# A minibinder at the helical face of an RNA 2',3'-cyclic phosphodiesterase

The starting design is a 70-residue helical minibinder resting against a mostly helical surface of its target, an RNA 2',3'-cyclic phosphodiesterase from the Patescibacteria group.

Starting design: SESSIDELVERLLKILKDRNKERIKSLLTRIFGVDLEHLVEEIFKHDDEEVFRELFKKLVKIWLESLKKQ

Target: MRCFLGIPLPADCRDAIKSAWHVQDNERSFLKFTDPGQWHVTLAFFGEVDYDHMINLVNLISRALEVPPQGSLKIQSIQSFPTKRPKLYVAKCEPEQKQAWYQTIEDIKDMSSLLAPQIDRKPWTPHVTLARTKQNKILDEYEMPLENIGWVPEFATLFRSELTPQGPHYTPLHEFRLNN

The predicted pose of the binder on its target:
């Protein structure tokens, strides 16, 4: 099954982003918006994992999070992404305790790659996907700095990801408490 | 199956490649959930890849079965 580990945004952070971000009327027709209820920061994308190994994967993630990284995740800006030929609007994010967070992500990837051979190995670039273009349209370059939007995560969630005719569907499989 | 276990052993060896002794100890202990300091010392004493593969096969097999009882 396809799965990923993510941190859902709390309601007050979602509301702050919605209040700050205004899409021009001429762009709405070619954008597909991510439901704010699905907004999350992806920690690791495992790809396909054997169903028979899912209990072991949960155990590996739990051990990688035994001493969870501390402090807040902060939203820095809303940007078009990638830098060249952008097709996404994202909220860029950074952890306050960078070294601990980046090390924890590497530990998760190192340990889980035993069961997830197709794991995304790109350097972690924490962000929230807000919208994507339809029909391969290209966005103009965009960046709007944001201030005073952040939270201390209480949980990381392992999601099953399924592609449906209506877009991606996420089913929570397990919650990992982040003791802060 | 044996071919599935052999694949997991190869991935484990790849995870451990070029890592120092302390990192290998940390990774093995966290993956398998047991103190493996003695096993790590034995790994560093031997220059026989077949011995390492047999030890890792046993670890992986036990680990896959250990969570199914619950």

Binder helix 1 lies against the target's Leu114 and Pro117. The binder's Arg19, Arg23 and Arg30 form salt bridges at the target's Asp107 and Asp110, while its Ile31 touches the target's Leu60 and Met111. In helix 4, Trp63 and Leu67 sit around the target's Asn56.

All structures here, and all changes in binding, are computed estimates rather than measurements. Each mutant adds swaps to the best design so far and is compared with it.

## Helix 1 and the acidic patch

Is the L8I, I15L mutant affinity-enhancing, affinity-reducing or neutral?

Prediction: affinity-enhancing. Ile8 keeps the old contact with the target's Leu114 and adds Leu115, while residue 15 moves from Leu114 to the target's Asp110. The binder's Leu12 and Ile31 also come to rest on Leu114. Fuller burial of this hydrophobic patch may explain the gain. Both swaps carry forward.

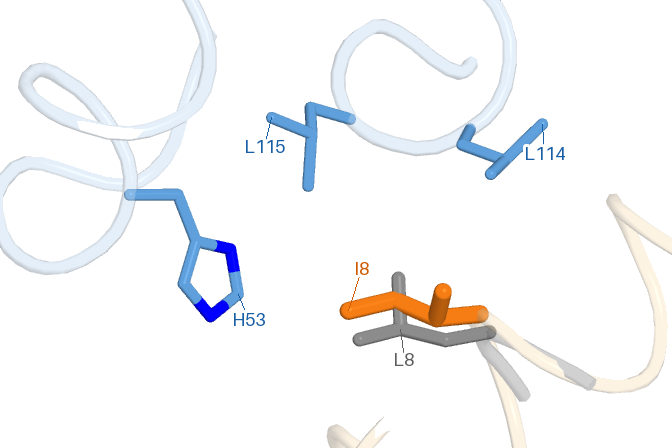
L8I near the target's His53, Leu114 and Leu115, with the old side chain gray, the new one orange and target residues blue. Each close-up shows one of several predicted models, with close polar atoms joined by dashes; the discussion ignores those that don't recur across predictions.

Do R19M and R30S leave binding unchanged?

Prediction: no, binding goes down. Met19 touches the target's Asp110 but cannot keep the salt bridge. Ser30 still meets the target's Met111, yet loses the bridge to Asp107 and the hydrogen bonds to Arg63 and Ala64. Removing positive charge beside these aspartates is the likely cost. Neither swap stays.

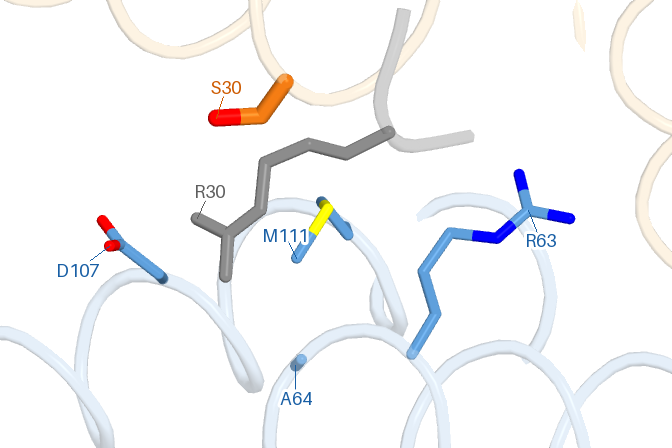
R30S with the target's Arg63, Ala64, Asp107 and Met111.

Do R11W and W63V give stronger binding than the best design so far?

Prediction: no, binding weakens sharply, and no reliable pose emerges. Before the swaps, Arg11 hydrogen-bonds to the backbone of the target's Leu114 and touches Pro117, while Trp63 covers the target's Asn56, Leu60 and Leu115. Tryptophan lacks arginine's flexible reach and valine offers little surface, so either could be responsible. Both are dropped.

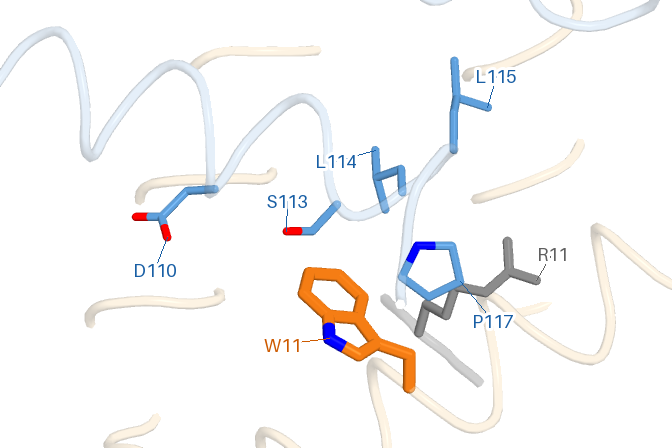
R11W with the target's Ser113, Leu114, Leu115 and Pro117.

How would you classify the I8V, R30E mutant: affinity-enhancing, affinity-reducing or neutral?

Prediction: strongly affinity-reducing, with no dependable placement on the target. Valine shortens the side chain that meets the target's Leu114 and Leu115. Glutamate puts a negative charge where Arg30 pairs with the target's Asp107, which plausibly turns attraction into repulsion. The mutant is set aside.

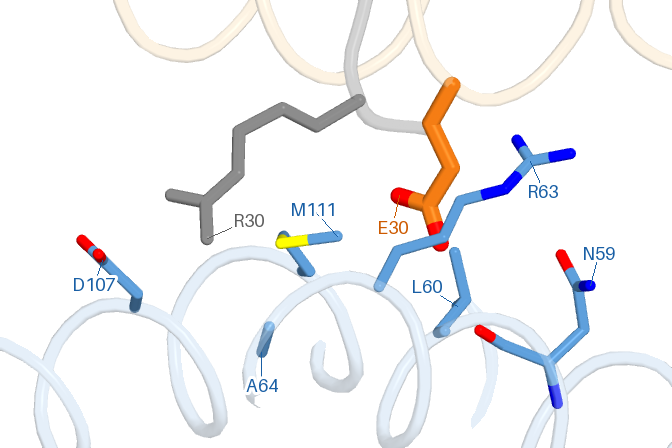
R30E, laid onto the earlier design's pose, with the target's Arg63, Asp107 and Met111.

## Helix 4 and the contacts around Leu114

Is binding unchanged by L64A and K68S?

Prediction: no, it goes down. Leu64 only grazes the target's His53 and Asn56, and Lys68 its Asp52; the smaller replacements make no lasting contact. The binder's Trp63 also loses its backbone hydrogen bond to Asn56 and its contact with the target's Leu115. These edge residues may help seat helix 4, and the originals stay.

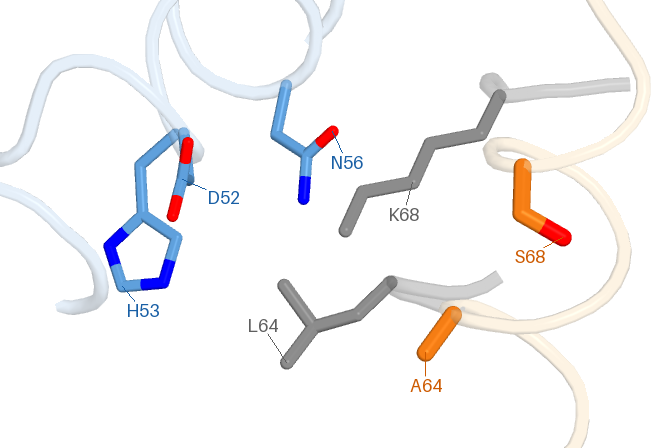
L64A and K68S with the target's Asp52, His53 and Asn56.

Do L15F and R23W strengthen binding?

Prediction: no, it weakens greatly. The pose shifts, and residue 15 leaves the target's Asp110 for Ser113 and Leu114. Trp23 gives up arginine's salt bridges to Asp107 and Asp110. The binder's Arg19 loses its Asp110 bridge too, although Arg30 gains one. Bulky neutral rings seem poorly suited to this acidic patch, and neither is kept.

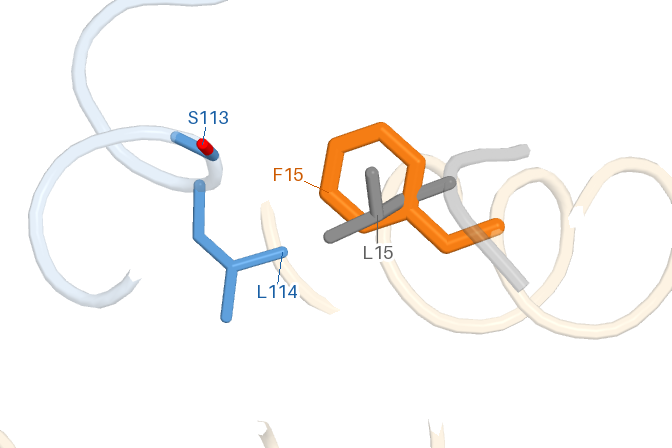
L15F with the target's Ser113 and Leu114, the old binder laid onto the new pose.

Is the R11M, L27F mutant affinity-enhancing, affinity-reducing or neutral?

Prediction: strongly affinity-reducing, and its pose is uncertain. Methionine is long and flexible but cannot donate Arg11's hydrogen bond to the backbone of the target's Leu114. Phenylalanine adds bulk where Leu27 just brushes the target's Asp110 and Met111. Both mutants replacing Arg11 lose a clear pose, which suggests it matters, though each carries another swap. These swaps are dropped.

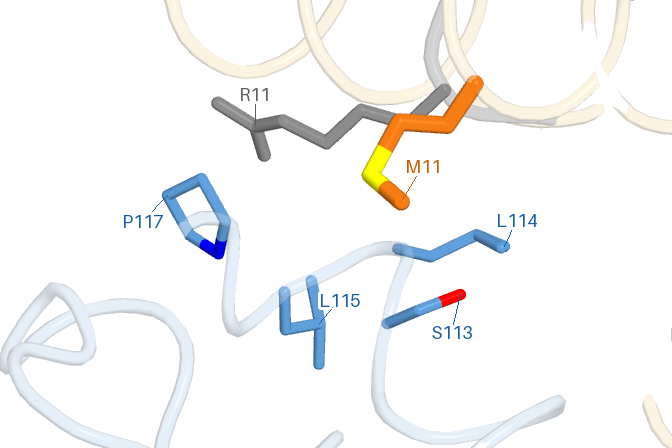
R11M, laid onto the earlier design's pose, with the target's Leu114, Leu115 and Pro117.

## Helices 2 and 4, from Asp107 to Asn56

Do R30Q and L67M leave binding as it is?

Prediction: no, binding falls. Gln30 keeps a backbone hydrogen bond to the target's Arg63 and touches Met111, but has no charge for Asp107. The binder's Arg23 also loses both salt bridges. Met67 stays on the target's Asn56 and Asn59 but lets go of Ile55. The lost charge pairs are a likely cause, and neither swap stays.

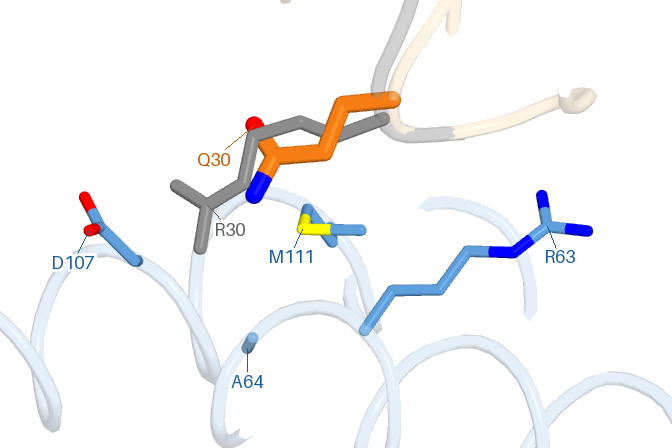
R30Q with the target's Arg63, Ala64, Asp107 and Met111.

Do R30K and L64M bring stronger binding than the best design so far?

Prediction: yes, stronger binding results. Lys30 keeps the salt bridge to the target's Asp107 and the contact with Met111, while giving up the hydrogen bonds to Arg63 and Ala64. This suggests that charge matters more here than those bonds. Met64 settles against the target's Asn56, which leucine only skims, and the binder's Trp63 trades its backbone bond to Asn56 for a hydrogen bond to Asn59. The swaps carry forward together.

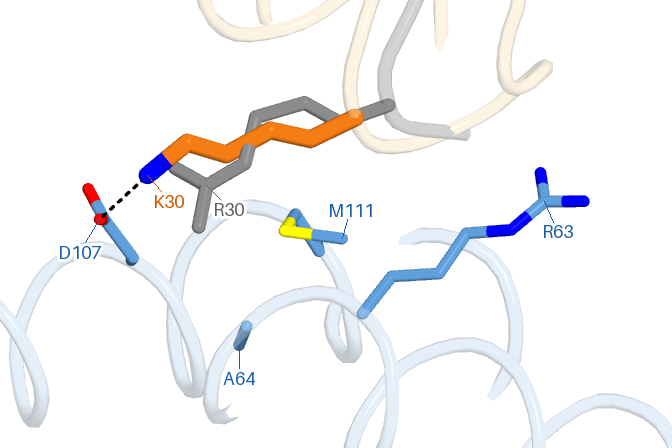
R30K with the target's Arg63, Ala64, Asp107 and Met111.

Would you call the W63S, L67A mutant affinity-enhancing, affinity-reducing or neutral?

Prediction: strongly affinity-reducing. Ser63 makes no stable contact, whereas tryptophan lies on the target's Asn56 and Leu60 and hydrogen-bonds to Asn59. Ala67 scarcely reaches the asparagines that leucine covers. Shrinking both side chains probably leaves helix 4 with little grip, and the mutant is set aside.

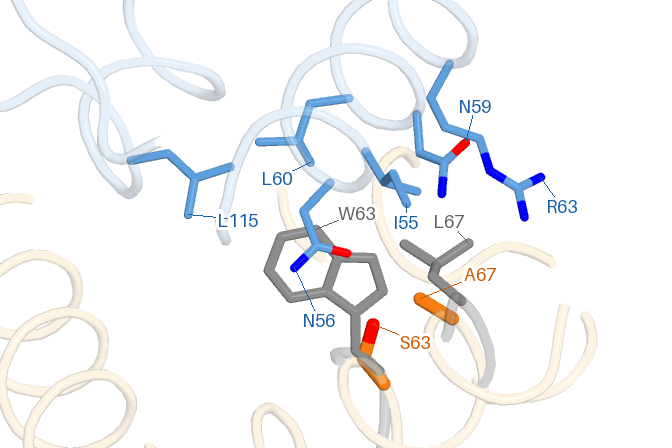
W63S and L67A with the target's Ile55, Asn56, Asn59 and Leu60.

Do R23N and W63Y leave binding unchanged?

Prediction: no, it drops steeply, and the binder finds no convincing pose. Asparagine is short and neutral, so it cannot reproduce Arg23's salt bridges to the target's Asp107 and Asp110. Tyrosine is aromatic, but its smaller ring and differently placed donor may not match Trp63's fit at the target's Leu60 and Asn59. Neither swap is kept.

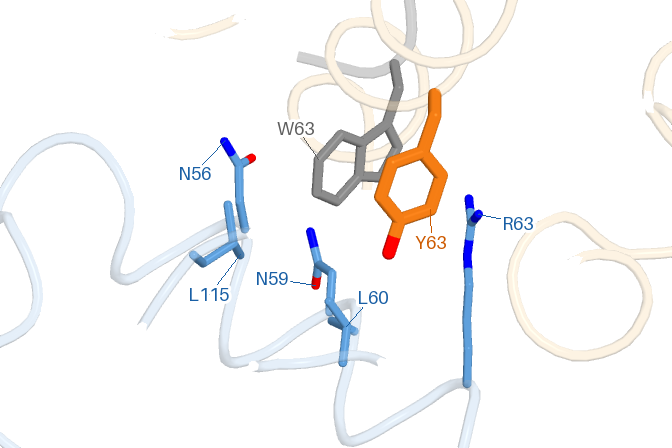
W63Y with the target's Asn56, Asn59 and Leu60.

## The hydrophobic contacts and their polar rim

Do L12F and L67A make binding stronger?

Prediction: no, binding weakens. Phe12 touches the target's Leu114 as leucine does. Ala67 again falls short of the target's Asn56 and Asn59, and the binder's Trp63 loses its hydrogen bond to Asn59. The decline is milder than when L67A accompanies W63S, which points to the value of tryptophan. Both swaps are dropped.

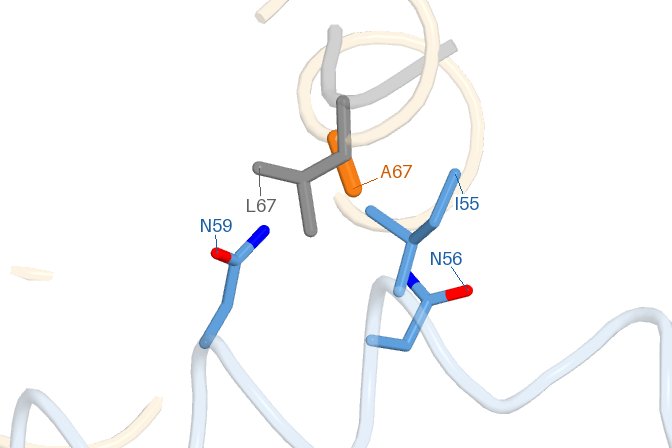
L67A with the target's Ile55, Asn56 and Asn59.

Is the L15Y, L67Q mutant affinity-enhancing, affinity-reducing or neutral?

Prediction: strongly affinity-reducing. Tyr15 adds a hydrogen bond to the target's Asp110, and Gln67 adds one to Asn59 while leaving Asn56. However, the binder's Arg23 loses its bridge to Asp107, and its Trp63 and Phe32 lose bonds to the target's Asn59 and Arg63, respectively. The new polar groups may disrupt more than they contribute. Neither stays.

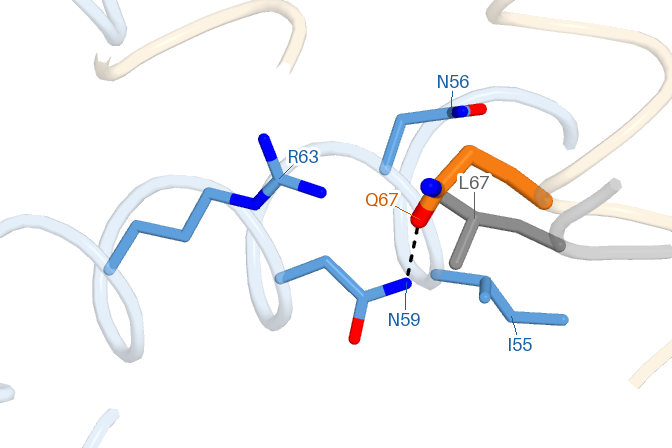
L67Q with the target's Ile55, Asn56, Asn59 and Arg63.

Is binding the same after I8V and F32Y?

Prediction: no, it goes down sharply. Val8 hardly reaches the target's Leu115, on which isoleucine rests. Tyr32 loses the backbone hydrogen bond from Phe32 to the target's Arg63, and the binder's Ile31 comes off Leu114. Valine may be too short, and the added hydroxyl may displace the backbone, but the effects cannot be separated. Both are dropped.

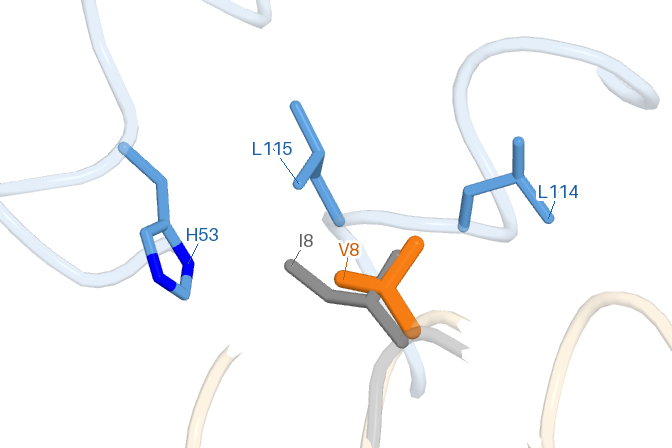
I8V with the target's His53, Leu114 and Leu115.

Do V34E and L67V bring stronger binding than the best design so far?

Prediction: yes, binding strengthens. Val67 keeps leucine's contacts with the target's Asn56 and Asn59 and adds Ile55, so a compact, branched side chain seems to fit well. Loop residue 34 has no persistent target contact before or after, so contacts do not explain any part Glu34 plays. Both swaps carry forward.

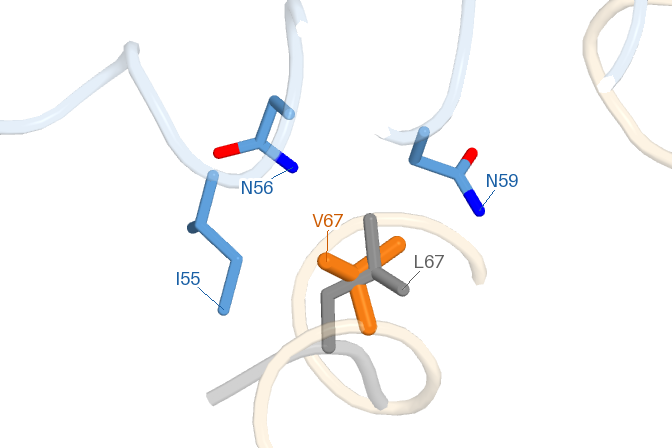
L67V with the target's Ile55, Asn56 and Asn59.

How does the K30R, W63F mutant classify: affinity-enhancing, affinity-reducing or neutral?

Prediction: strongly affinity-reducing. Arg30 keeps the salt bridge to the target's Asp107 and bonds to the backbone of Arg63 and Ala64, but leaves Met111. Phe63 still lies on the target's Asn56 and Leu60, yet has no side-chain donor for Asn59. Since arginine is tolerated in earlier designs, losing tryptophan is the likelier cause, though K30R may contribute. Neither is kept.

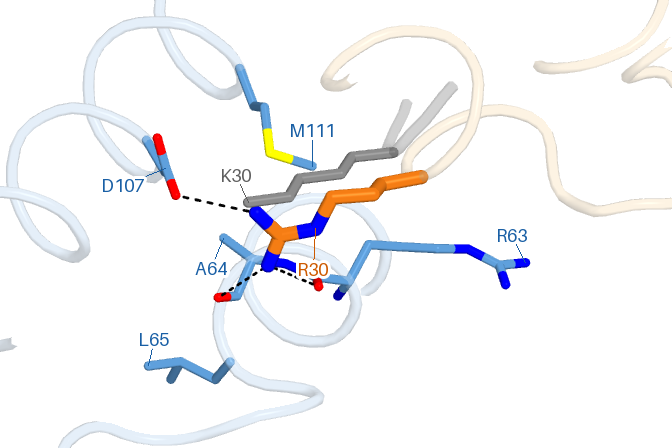
K30R with the target's Arg63, Ala64, Asp107 and Met111.

## What the target wants from a binder

The overall best design carries L8I, I15L, R30K, V34E, L64M and L67V. It is predicted to bind far better than the starting design, with a confidently modelled interface.

Final design: SESSIDEIVERLLKLLKDRNKERIKSLLTKIFGEDLEHLVEEIFKHDDEEVFRELFKKLVKIWMESVKKQ

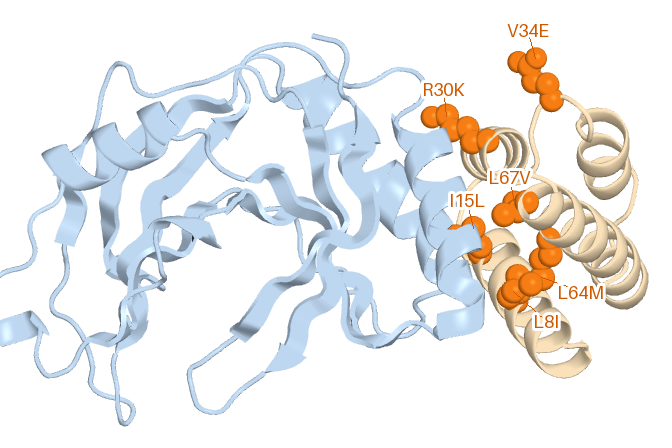
The whole final complex, with the target pale blue, the binder pale orange and side chains that differ from the start as orange spheres.

Because the swaps come in pairs, each preference is an inference. At the target's Asp107 and Asp110, the predictions favor positive charge from binder Arg19, Arg23 and Lys30. Around the target's Leu114 and Leu115, they favor hydrophobic cover from binder Ile8, Leu12 and Ile31, with Arg11 bonding to the Leu114 backbone and aliphatic Leu15 nearby. The binder's Ile31 also covers the target's Leu60 and Met111, and both Ile31 and Phe32 offer backbone hydrogen bonds to the target's Arg63.

In helix 4, the predictions favor Trp63 for its broad ring and its bond to the target's Asn59, alongside Met64 and a branched hydrophobic Val67 over the target's Ile55 and Asn56.

They disfavor neutral or acidic replacements for the binder's positive interface residues, aromatic rings at 15, valine at 8, tyrosine at 32, alanine or glutamine at 67, and every tested substitute for Trp63.